Scientist: The target is the small ribosomal subunit protein uS10 from Candidatus Bipolaricaulota: MAREKIRIKVQSYDHELVDAAVRKIVDTAMASRAKVSGPIPLPTERRLYAVLRSPHVDKRSMEHFERKVHRRLIDIKEPTAATINALMEVELPTGIDIEIKL

The starting nanobody, numbered sequentially rather than by an antibody scheme, is: QVQLVESGGRLVQTGGSLRLSCAASGDTDSVDIYGWFRQAPGKEREFVAAIFVEGGRTYYADSVAGRFTISRDNAKNTVALQMNSLKPEDTAIYYCAARILSRGGESERYWGQGTQVTVSS

The predicted pose of the binder on its target:
């Protein structure tokens, strides 16, 4: 028996936005009577940037910047037509990125 | 911005078939889900079918499952709804919809102007 699921990864630099979006998606999916696994926190991604302060390469002129990307994983299991309709209509906060894998 | 234009709606007899088409243009690379909705006079708009751009998986309302098929032609940037075994209760204005979730911004939904399907007894 094949089991269908929708895997959703939610990420943002703002962990409060991630948590709010995850809550909304989970609540929406459960209201449609789909089964939800998660939210599972994924490892925080650290993005480092090296920027030269001058046109000449010099150790003292290089600066490093760090940004943290907060990530959560949600599986919506056995989604129904109501689940898809709800995903078509759900309102999510600004400033998050969502990846959907089937 | 995504623009959606439906076509193909017309009068058909009960038991007949009809294919609707939706041409998408604009920022279509960001669309996650395409769908068809319909609205009969005096009723709320209802979900008909959806197709995920990633992977092409489809979902259908119970009232149309087994009779309608949603498909997407990526090369022509079109979404189609093949409707078979039509019933009078399928009479409605059919709307194409596009949903963008992946841009991390405002939850964006775009609608076409609709195409009328009328199924006679």
């Amino acid at each position: 028996m094949a089991r269908e699921k929708i895997r959703i990864k939610v990420q943002s630099y703002d962990h409060e936005l991630v948590d709010a979006a995850v809550r909304k998606i989970v609540d929406t999916a459960m209201a449609s009577r789909a089964k939800v696994s998660g939210p599972i926190p994924l490892p925080t991604e650290r993005r480092l940037y090296a920027v030269l302060r001058s046109p000449h390469v010099d150790k003292r002129s290089m600066e490093h910047f760090e940004r943290k990307v907060h990530r959560r994983l949600i599986d919506i299991k056995e989604p129904t037509a109501a689940t898809i309709n709800a995903l078509m209509e759900v309102e999510l906060p600004t400033g998050i990125d969502i990846e959907i894998k089937l | 911005q995504v623009q959606l234009v439906e076509s193909g709606g017309r009068l058909v007899q009960t038991g007949g078939s009809l294919r609707l088409s939706c041409a998408a243009s604009g920022d279509t690379d960001s669309v996650d889900i395409y769908g068809w909705f319909r609205q009969a006079p005096g009723k709320e708009r209802e979900f008909v079918a959806a197709i995920f751009v990633e992977g092409g998986r489809t979902y259908y309302a119970d009232s149309v499952a087994g009779r309608f098929t949603i498909s997407r032609d990526n090369a022509k940037n079109t979404v189609a709804l093949q409707m078979n075994s039509l019933k009078p209760e399928d009479t409605a204005i059919y709307y194409c919809a596009a949903r963008i979730l992946s841009r991390g911004g405002e939850s964006e939904r775009y609608w076409g102007q609709g195409t009328q399907v009328t199924v006679s007894s």

Where does it sit?

Colleague: Across a target helix running through Ala81, Ile84 and Met88, the loop after it, and strands carrying Ile6 and Ile100. The binder's framework and CDR1 face the helix, CDR2 lies near the target's chain ends, and CDR3 follows the loop toward Ile100. All structures and binding effects here are computed estimates, untested by experiment.

Scientist: In the binder, does changing isoleucine 33 to valine and arginine 109 to glutamate help or hurt?

Colleague: It hurts badly in the prediction. In the parent sequence, Ile33 in CDR1 rests against target Met88, and Arg109 in CDR3 hydrogen-bonds to the backbone of target Glu89. The variant has no reliable pose. Repulsion between the glutamates is plausible, but so is a cost from shortening residue 33.

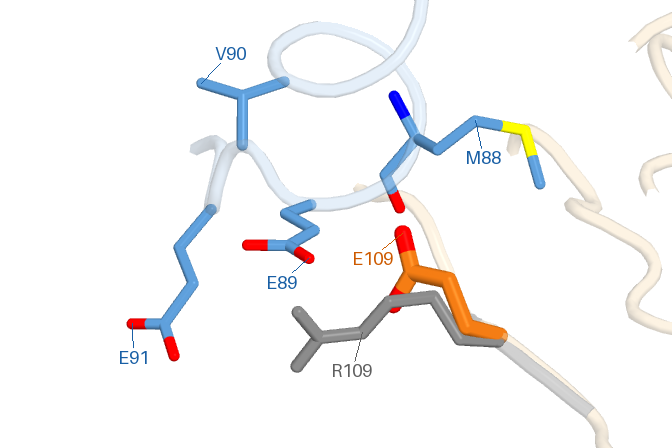
Arginine 109 to glutamate, overlaid on the earlier pose near target Met88 and Glu89, with the old side chain gray, the new orange and target residues blue. These views use one predicted model apiece and draw its polar contacts as dashes; the text follows the consensus of the predictions, so the two can differ.

Scientist: Would arginine 99 to lysine with arginine 109 to leucine bind better or worse than the parent sequence?

Colleague: Better, as modeled, and both carry forward. In CDR3, Lys99 keeps arginine's hydrogen bonds to the target backbone at Met88 and Val90, losing the one to Leu87. Its amine probably suits the carbonyls exposed where the helix ends. Leu109 trades target Glu89 for hydrophobic contact with Met88. Binder Arg57 also gains a salt bridge to target Glu4, while binder Ser102 and Arg103 bond to the backbone of target Ile96 and Ile98.

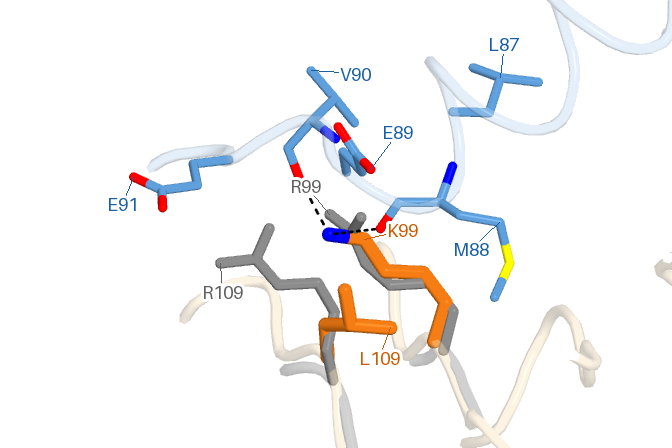
Arginine 99 to lysine and arginine 109 to leucine, beside target Leu87 through Glu91.

Scientist: With arginine 57 to lysine and serine 102 to tyrosine, would the binder hold on more firmly?

Colleague: No, less firmly, by prediction. In CDR2, Lys57 still touches target Leu102 but loses arginine's salt bridge to Glu4 and backbone bond to Lys5. In CDR3, Tyr102 lies against target Asp97 and Ile98 without serine's bond to Ile96, and nearby Gly104 loses its backbone pairing. Either change could be responsible.

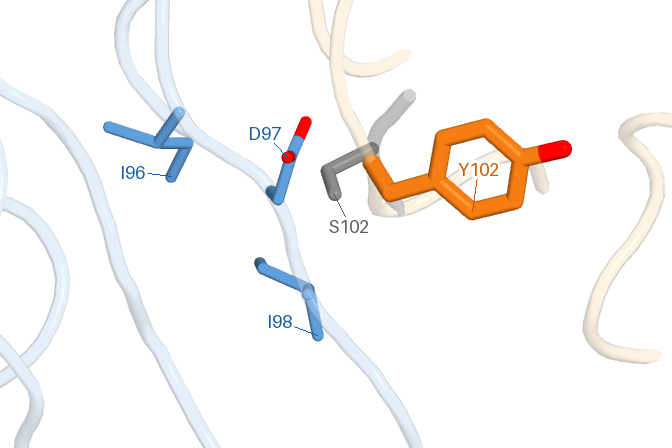
Serine 102 to tyrosine, beside target Ile96, Asp97 and Ile98.

Scientist: Is binding worse or better with serine 102 to tyrosine and serine 107 to isoleucine?

Colleague: Predicted binding is worse. Tyr102 gains a backbone bond to target Ile98, but binder Arg103 loses its own. Ile107, also in CDR3, gives up serine's bond to the target Leu92 backbone and finds no lasting contact. Tyrosine 102 may disturb the loop, though both designs containing it have another change.

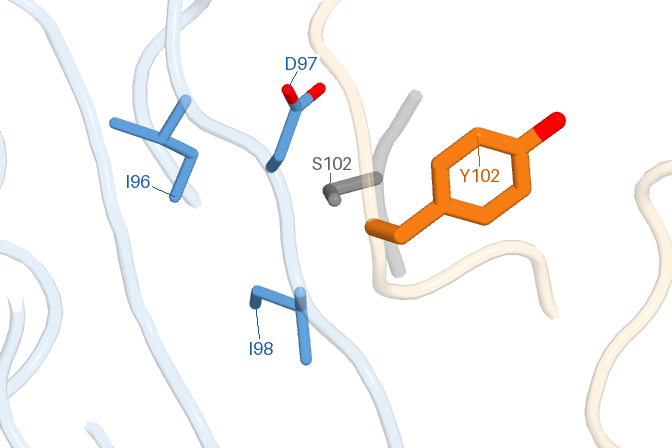
Serine 102 to tyrosine, along target Ile96 through Ile98.

Scientist: Do aspartate 32 to proline and leucine 101 to isoleucine help or hurt?

Colleague: Neither, the model suggests. Residue 32 in CDR1 only grazes target Ile100 either way, and Ile101 in CDR3 meets target Ile98 and Ile100 as leucine does. Binder Glu54 gains a salt bridge to target Lys101, perhaps offsetting bonds lost by binder Ser102 and Arg103. The parent sequence stays.

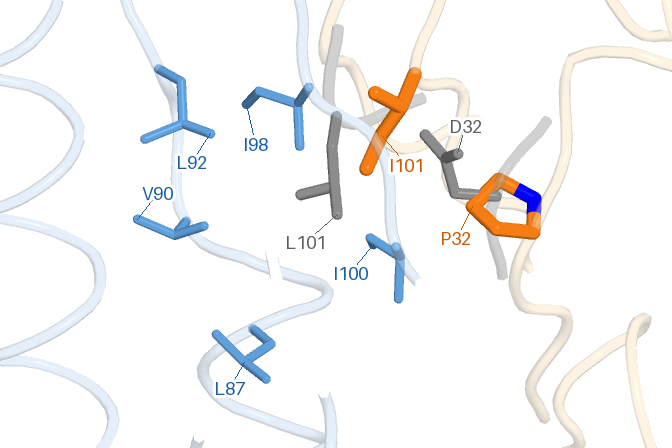
Aspartate 32 to proline and leucine 101 to isoleucine, near target Ile98 and Ile100.

Scientist: Would glutamate 106 to lysine with leucine 109 to arginine bind better or worse?

Colleague: About the same, in the prediction, so neither is kept. Residue 106 in CDR3 touches target Thr94 with either charge, and Arg109 shifts from target Met88 to Glu89. Unless the effects cancel, both positions have some latitude.

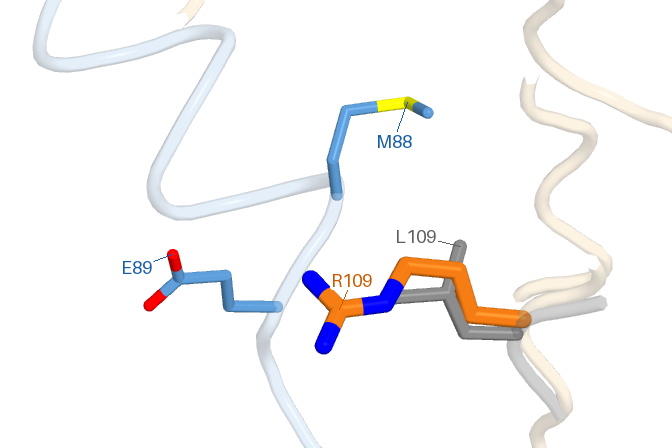
Leucine 109 to arginine, beside target Met88 and Glu89.

Scientist: Would serine 102 to alanine with glutamate 106 to lysine give a firmer hold?

Colleague: Yes, the computed hold is firmer, and this becomes the parent sequence. Ala102 loses serine's bond to target Ile96, stays against Ile96 and Ile98, and pairs backbone to backbone with Ile98. Lys106 only brushes target Thr94. A methyl group probably suits those isoleucines while letting the backbones approach, although alanine's effect is not isolated.

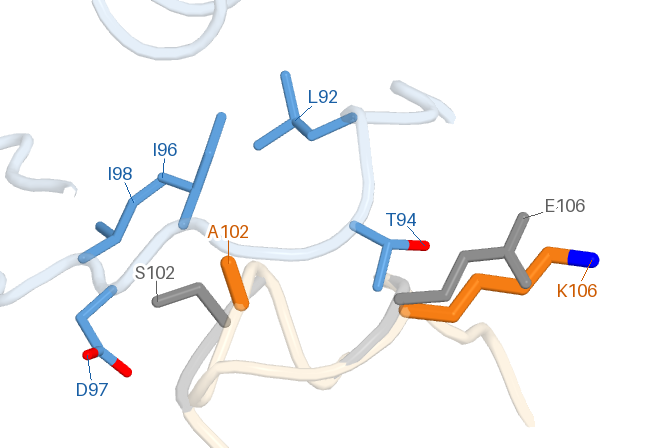
Serine 102 to alanine and glutamate 106 to lysine, near target Thr94, Ile96 and Ile98.

Scientist: Is binding worse or better with phenylalanine 52 to leucine and lysine 106 to isoleucine?

Colleague: Better, by prediction, and both carry forward. In CDR2, Leu52 retains target Ile6 and Leu102 but gives up the ring's contacts with Ile84 and Ile100. Binder Ile33 now reaches target Ile84 as Phe47 leaves it, and Tyr59 reaches target Ala81. Ile106 has no stable target contact. The smaller residue at 52 may let its neighbors settle against the helix.

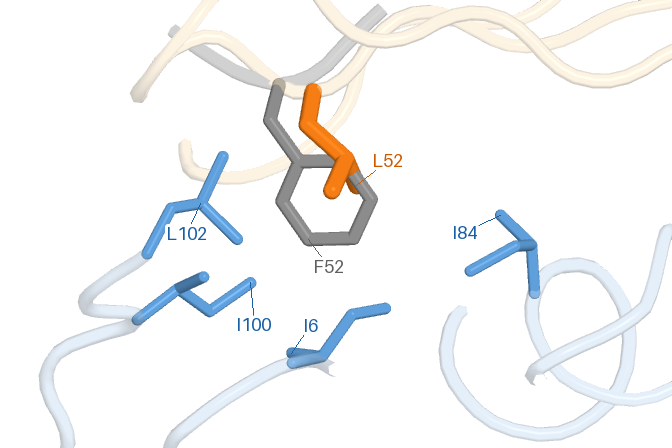
Phenylalanine 52 to leucine, among target Ile6, Ile84, Ile100 and Leu102.

Scientist: Do glycine 35 to methionine and lysine 99 to arginine help or hurt?

Colleague: They hurt severely in the model, which finds no dependable pose. Gly35 in CDR1 lies just within reach of target Met88, and Lys99 bonds to that residue's backbone. Adding bulk at both positions could crowd it.

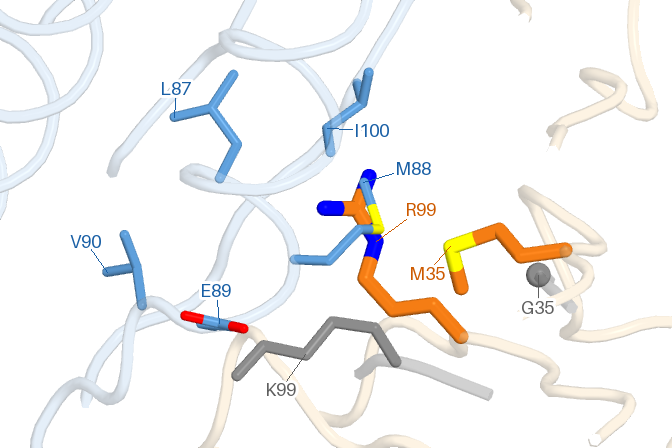
Glycine 35 to methionine and lysine 99 to arginine, around target Met88 and Val90.

Scientist: Would serine 107 to asparagine with leucine 109 to isoleucine bind better or worse?

Colleague: Worse than the parent sequence, as predicted. Asn107 keeps the bond to the target Leu92 backbone and adds contact with Glu91, while Ile109 still touches target Met88. The contacts don't explain the decline.

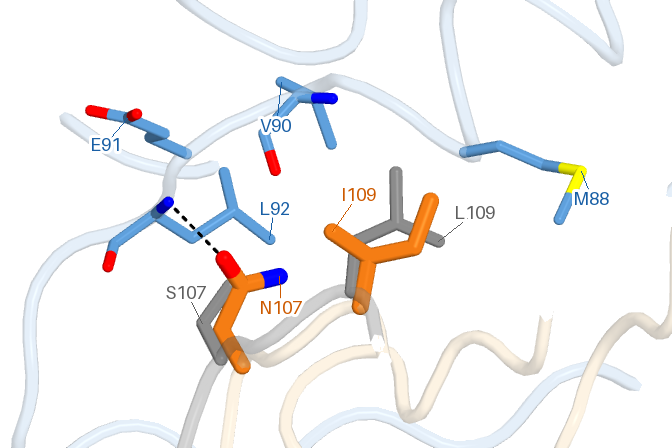
Serine 107 to asparagine and leucine 109 to isoleucine, near target Met88, Glu91 and Leu92.

Scientist: Would the binder hold more firmly with alanine 97 to tyrosine and leucine 109 to tyrosine?

Colleague: No, the modeled hold is far weaker. At the base of CDR3, Ala97 only skims target Met88, whereas Tyr97 presses against it and bonds to its backbone. But Tyr109 loses leucine's contact there, and binder Ile33 leaves target Ile84. The ring at 97 may displace a better arrangement.

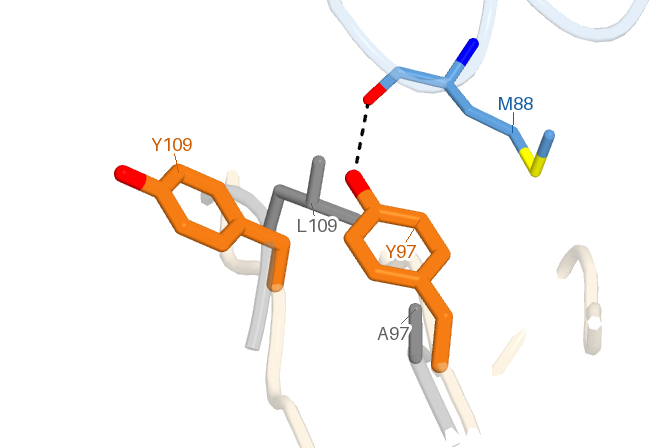
Alanine 97 to tyrosine and leucine 109 to tyrosine, around target Met88.

Scientist: Is binding worse or better with lysine 99 to arginine and leucine 109 to arginine?

Colleague: Much worse, computationally. Arg99 bonds to the same target residues as lysine, Met88 and Val90, while Arg109 leaves Met88 for the Glu89 backbone. Arginine 109 appears in an earlier neutral pair, so I suspect position 99, though the parent sequence differs and these contacts reveal no clear cause.

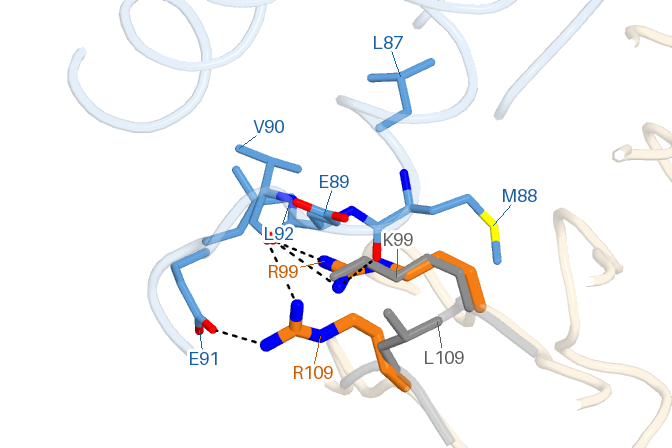
Lysine 99 to arginine and leucine 109 to arginine, along target Leu87 through Leu92.

Scientist: Do lysine 99 to leucine and serine 107 to arginine help or hurt?

Colleague: The prediction is that they hurt greatly. Leu99 touches target Met88, but its side chain cannot donate hydrogen bonds. Arg107 leaves target Leu92 and takes over the backbone bonds to Met88 and Val90, while binder Leu101, Ala102 and Leu109 lose hydrophobic contacts. Supplying those bonds from another position seems to distort CDR3.

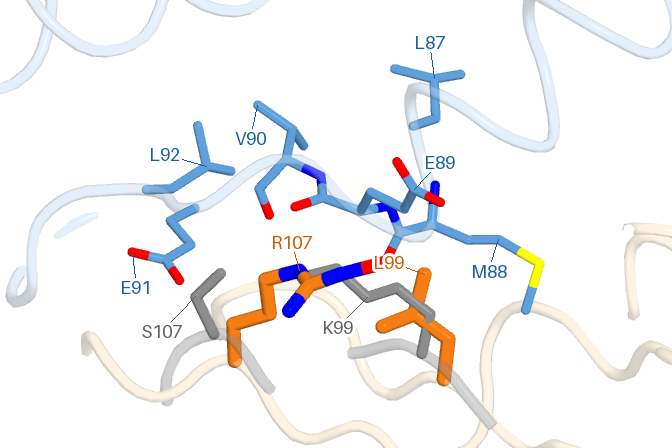
Lysine 99 to leucine and serine 107 to arginine, near target Met88, Val90 and Leu92.

Scientist: Would leucine 101 to phenylalanine with alanine 102 to serine bind better or worse?

Colleague: Worse, in the model. Phe101 keeps target Ile98 and Ile100 and adds Leu87, but Ser102 has only glancing contacts and lacks alanine's backbone pairing with Ile98. That fits a preference for alanine, though the ring could also push the loop away.

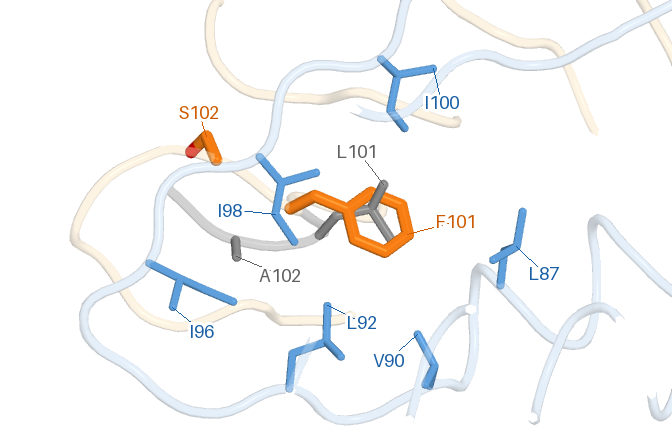
Leucine 101 to phenylalanine and alanine 102 to serine, near target Leu87, Ile98 and Ile100.

Scientist: Would glutamate 54 to valine with arginine 103 to serine tighten the hold?

Colleague: No, it is predicted to be about as firm, and the parent sequence stays. Residue 54 in CDR2 touches target Leu102 either way. Ser103 loses arginine's bond to the target Ile98 backbone, so that bond may be dispensable.

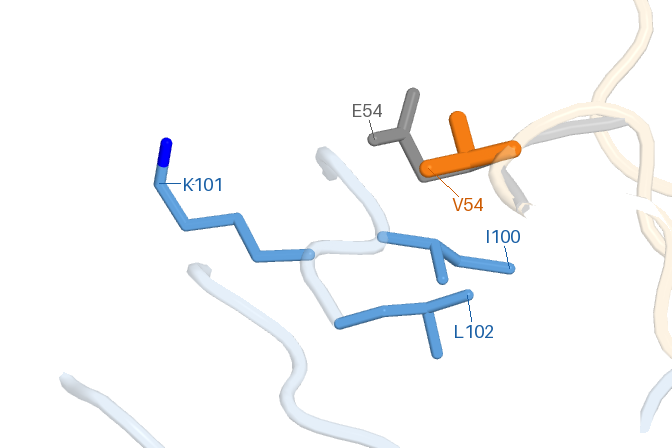
Glutamate 54 to valine, beside target Ile100, Lys101 and Leu102.

Scientist: Is binding worse or better with leucine 101 to methionine and leucine 109 to tyrosine?

Colleague: Neither, by prediction, so both leucines stay. Met101 retains target Ile98 and Ile100 and adds Leu87, while Tyr109 retains Met88 and adds Glu89. Tyrosine can apparently fit at 109, which points toward Tyr97, or the combination, as the trouble in the double-tyrosine design.

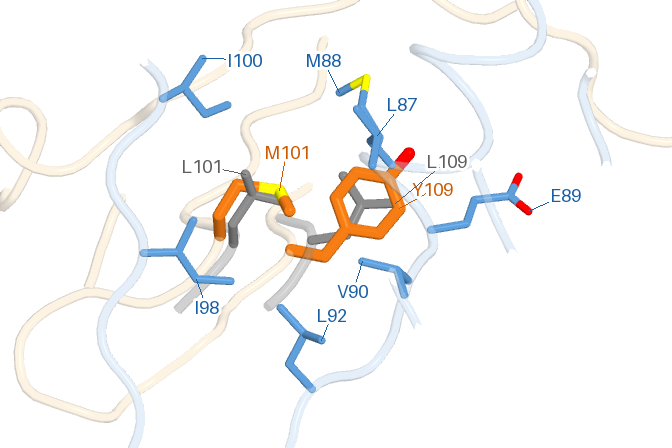
Leucine 101 to methionine and leucine 109 to tyrosine, near target Leu87, Met88, Glu89 and Ile98.

Scientist: Do leucine 52 to phenylalanine and alanine 102 to valine help or hurt?

Colleague: They hurt a great deal, as modeled. Phe52 regains target Ile84 and Ile100, but binder Ile33 and Tyr59 lose the helix contacts that came with leucine. Val102 keeps its backbone pairing and adds target Leu92. The reversal supports leucine at 52, though valine's branching may also cost something.

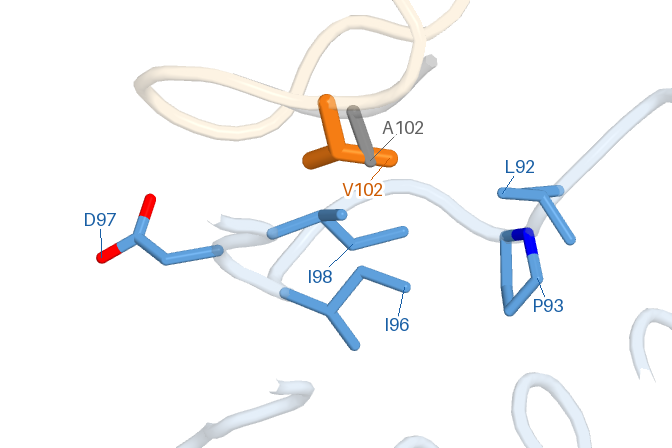
Alanine 102 to valine, near target Leu92, Ile96 and Ile98.

Scientist: Would arginine 57 to lysine with alanine 102 to lysine bind better or worse?

Colleague: Far worse, the model predicts. Lys57 preserves the salt bridge to target Glu4 but loses the Lys5 backbone bond and Leu102 contact, so charge alone may not replace arginine's broad tip. Binder Lys102 keeps its backbone pairing but no longer nestles against target Ile96 and Ile98, probably a poor setting for a charge.

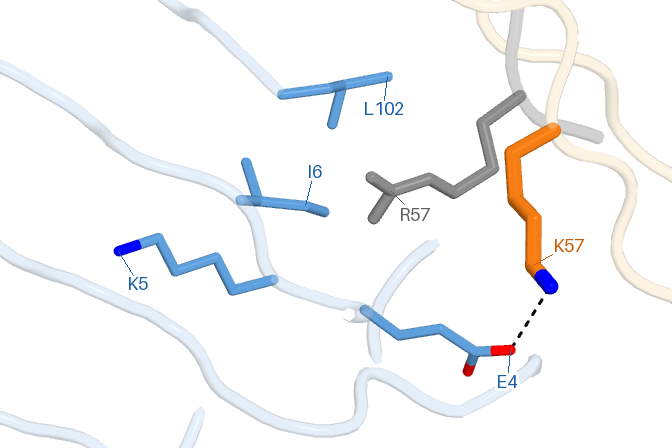
Arginine 57 to lysine, near target Glu4, Lys5, Ile6 and Leu102.

Scientist: Would alanine 102 to proline with glycine 104 to methionine hold more firmly?

Colleague: No, less firmly in the prediction. Pro102 keeps alanine's contacts and adds target Leu92. Met104 swaps glycine's bond to target Asp97 for one to Ile96 and reaches Tyr13, while binder Ile33 loses target Ile84. Both changes restrict the backbone, which might strain CDR3 despite the added contacts.

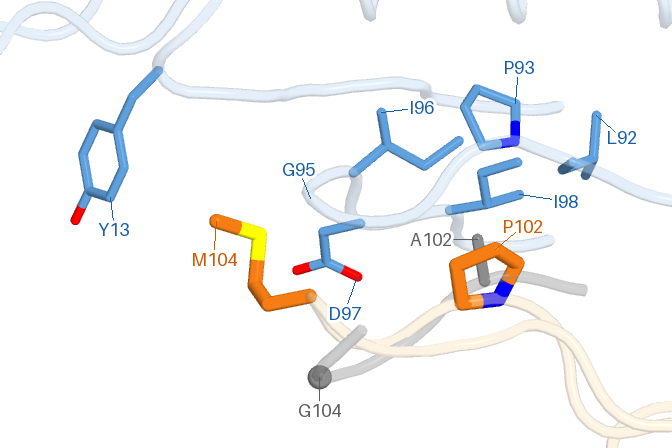
Alanine 102 to proline and glycine 104 to methionine, near target Tyr13, Leu92, Ile96 and Asp97.

Scientist: Which design is best overall?

Colleague: The one combining phenylalanine 52 to leucine, arginine 99 to lysine, serine 102 to alanine, glutamate 106 to isoleucine and arginine 109 to leucine. It is predicted to bind far better than the start, with a confidently modeled interface.

Its sequence is: QVQLVESGGRLVQTGGSLRLSCAASGDTDSVDIYGWFRQAPGKEREFVAAILVEGGRTYYADSVAGRFTISRDNAKNTVALQMNSLKPEDTAIYYCAAKILARGGISELYWGQGTQVTVSS

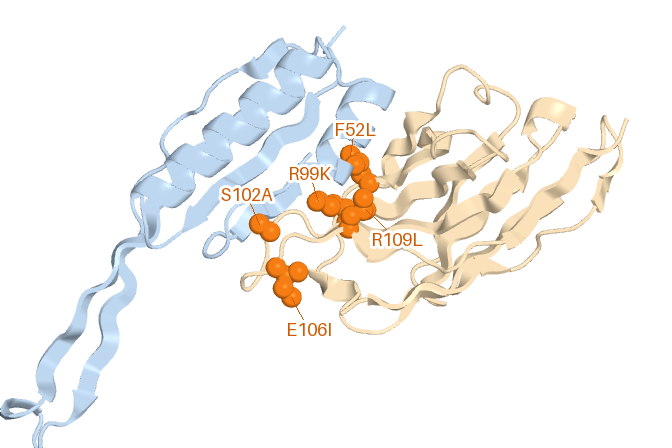
The final complex, with the target pale blue, the binder pale orange and side chains that differ from the start as orange spheres.

Scientist: What does this target want from a binder?

Colleague: The predictions favor hydrophobic cover for the target helix, with binder Ile33, Phe37 and Leu109 around Met88, and Phe47 and Tyr59 near Ala81. They favor lysine at binder position 99 for the target backbone at Met88 and Val90, and arginine at 57 for Glu4 and Lys5. Against the target strands, they favor leucine at 52, an aliphatic residue or methionine at 101, and alanine at 102, whose backbone pairs with Ile98. Gly104 and Ser107 add bonds to target Asp97 and Leu92.

Binder positions 32, 54, 103 and 106 look more forgiving. Since the changes come in pairs, individual preferences remain inferences, but the predictions argue against bulk at 35, 97 and 102, glutamate at 109, and replacing Lys99 or Arg57. Around this helix and strand, they favor side chains that leave their neighbors room over those that simply touch more of the target.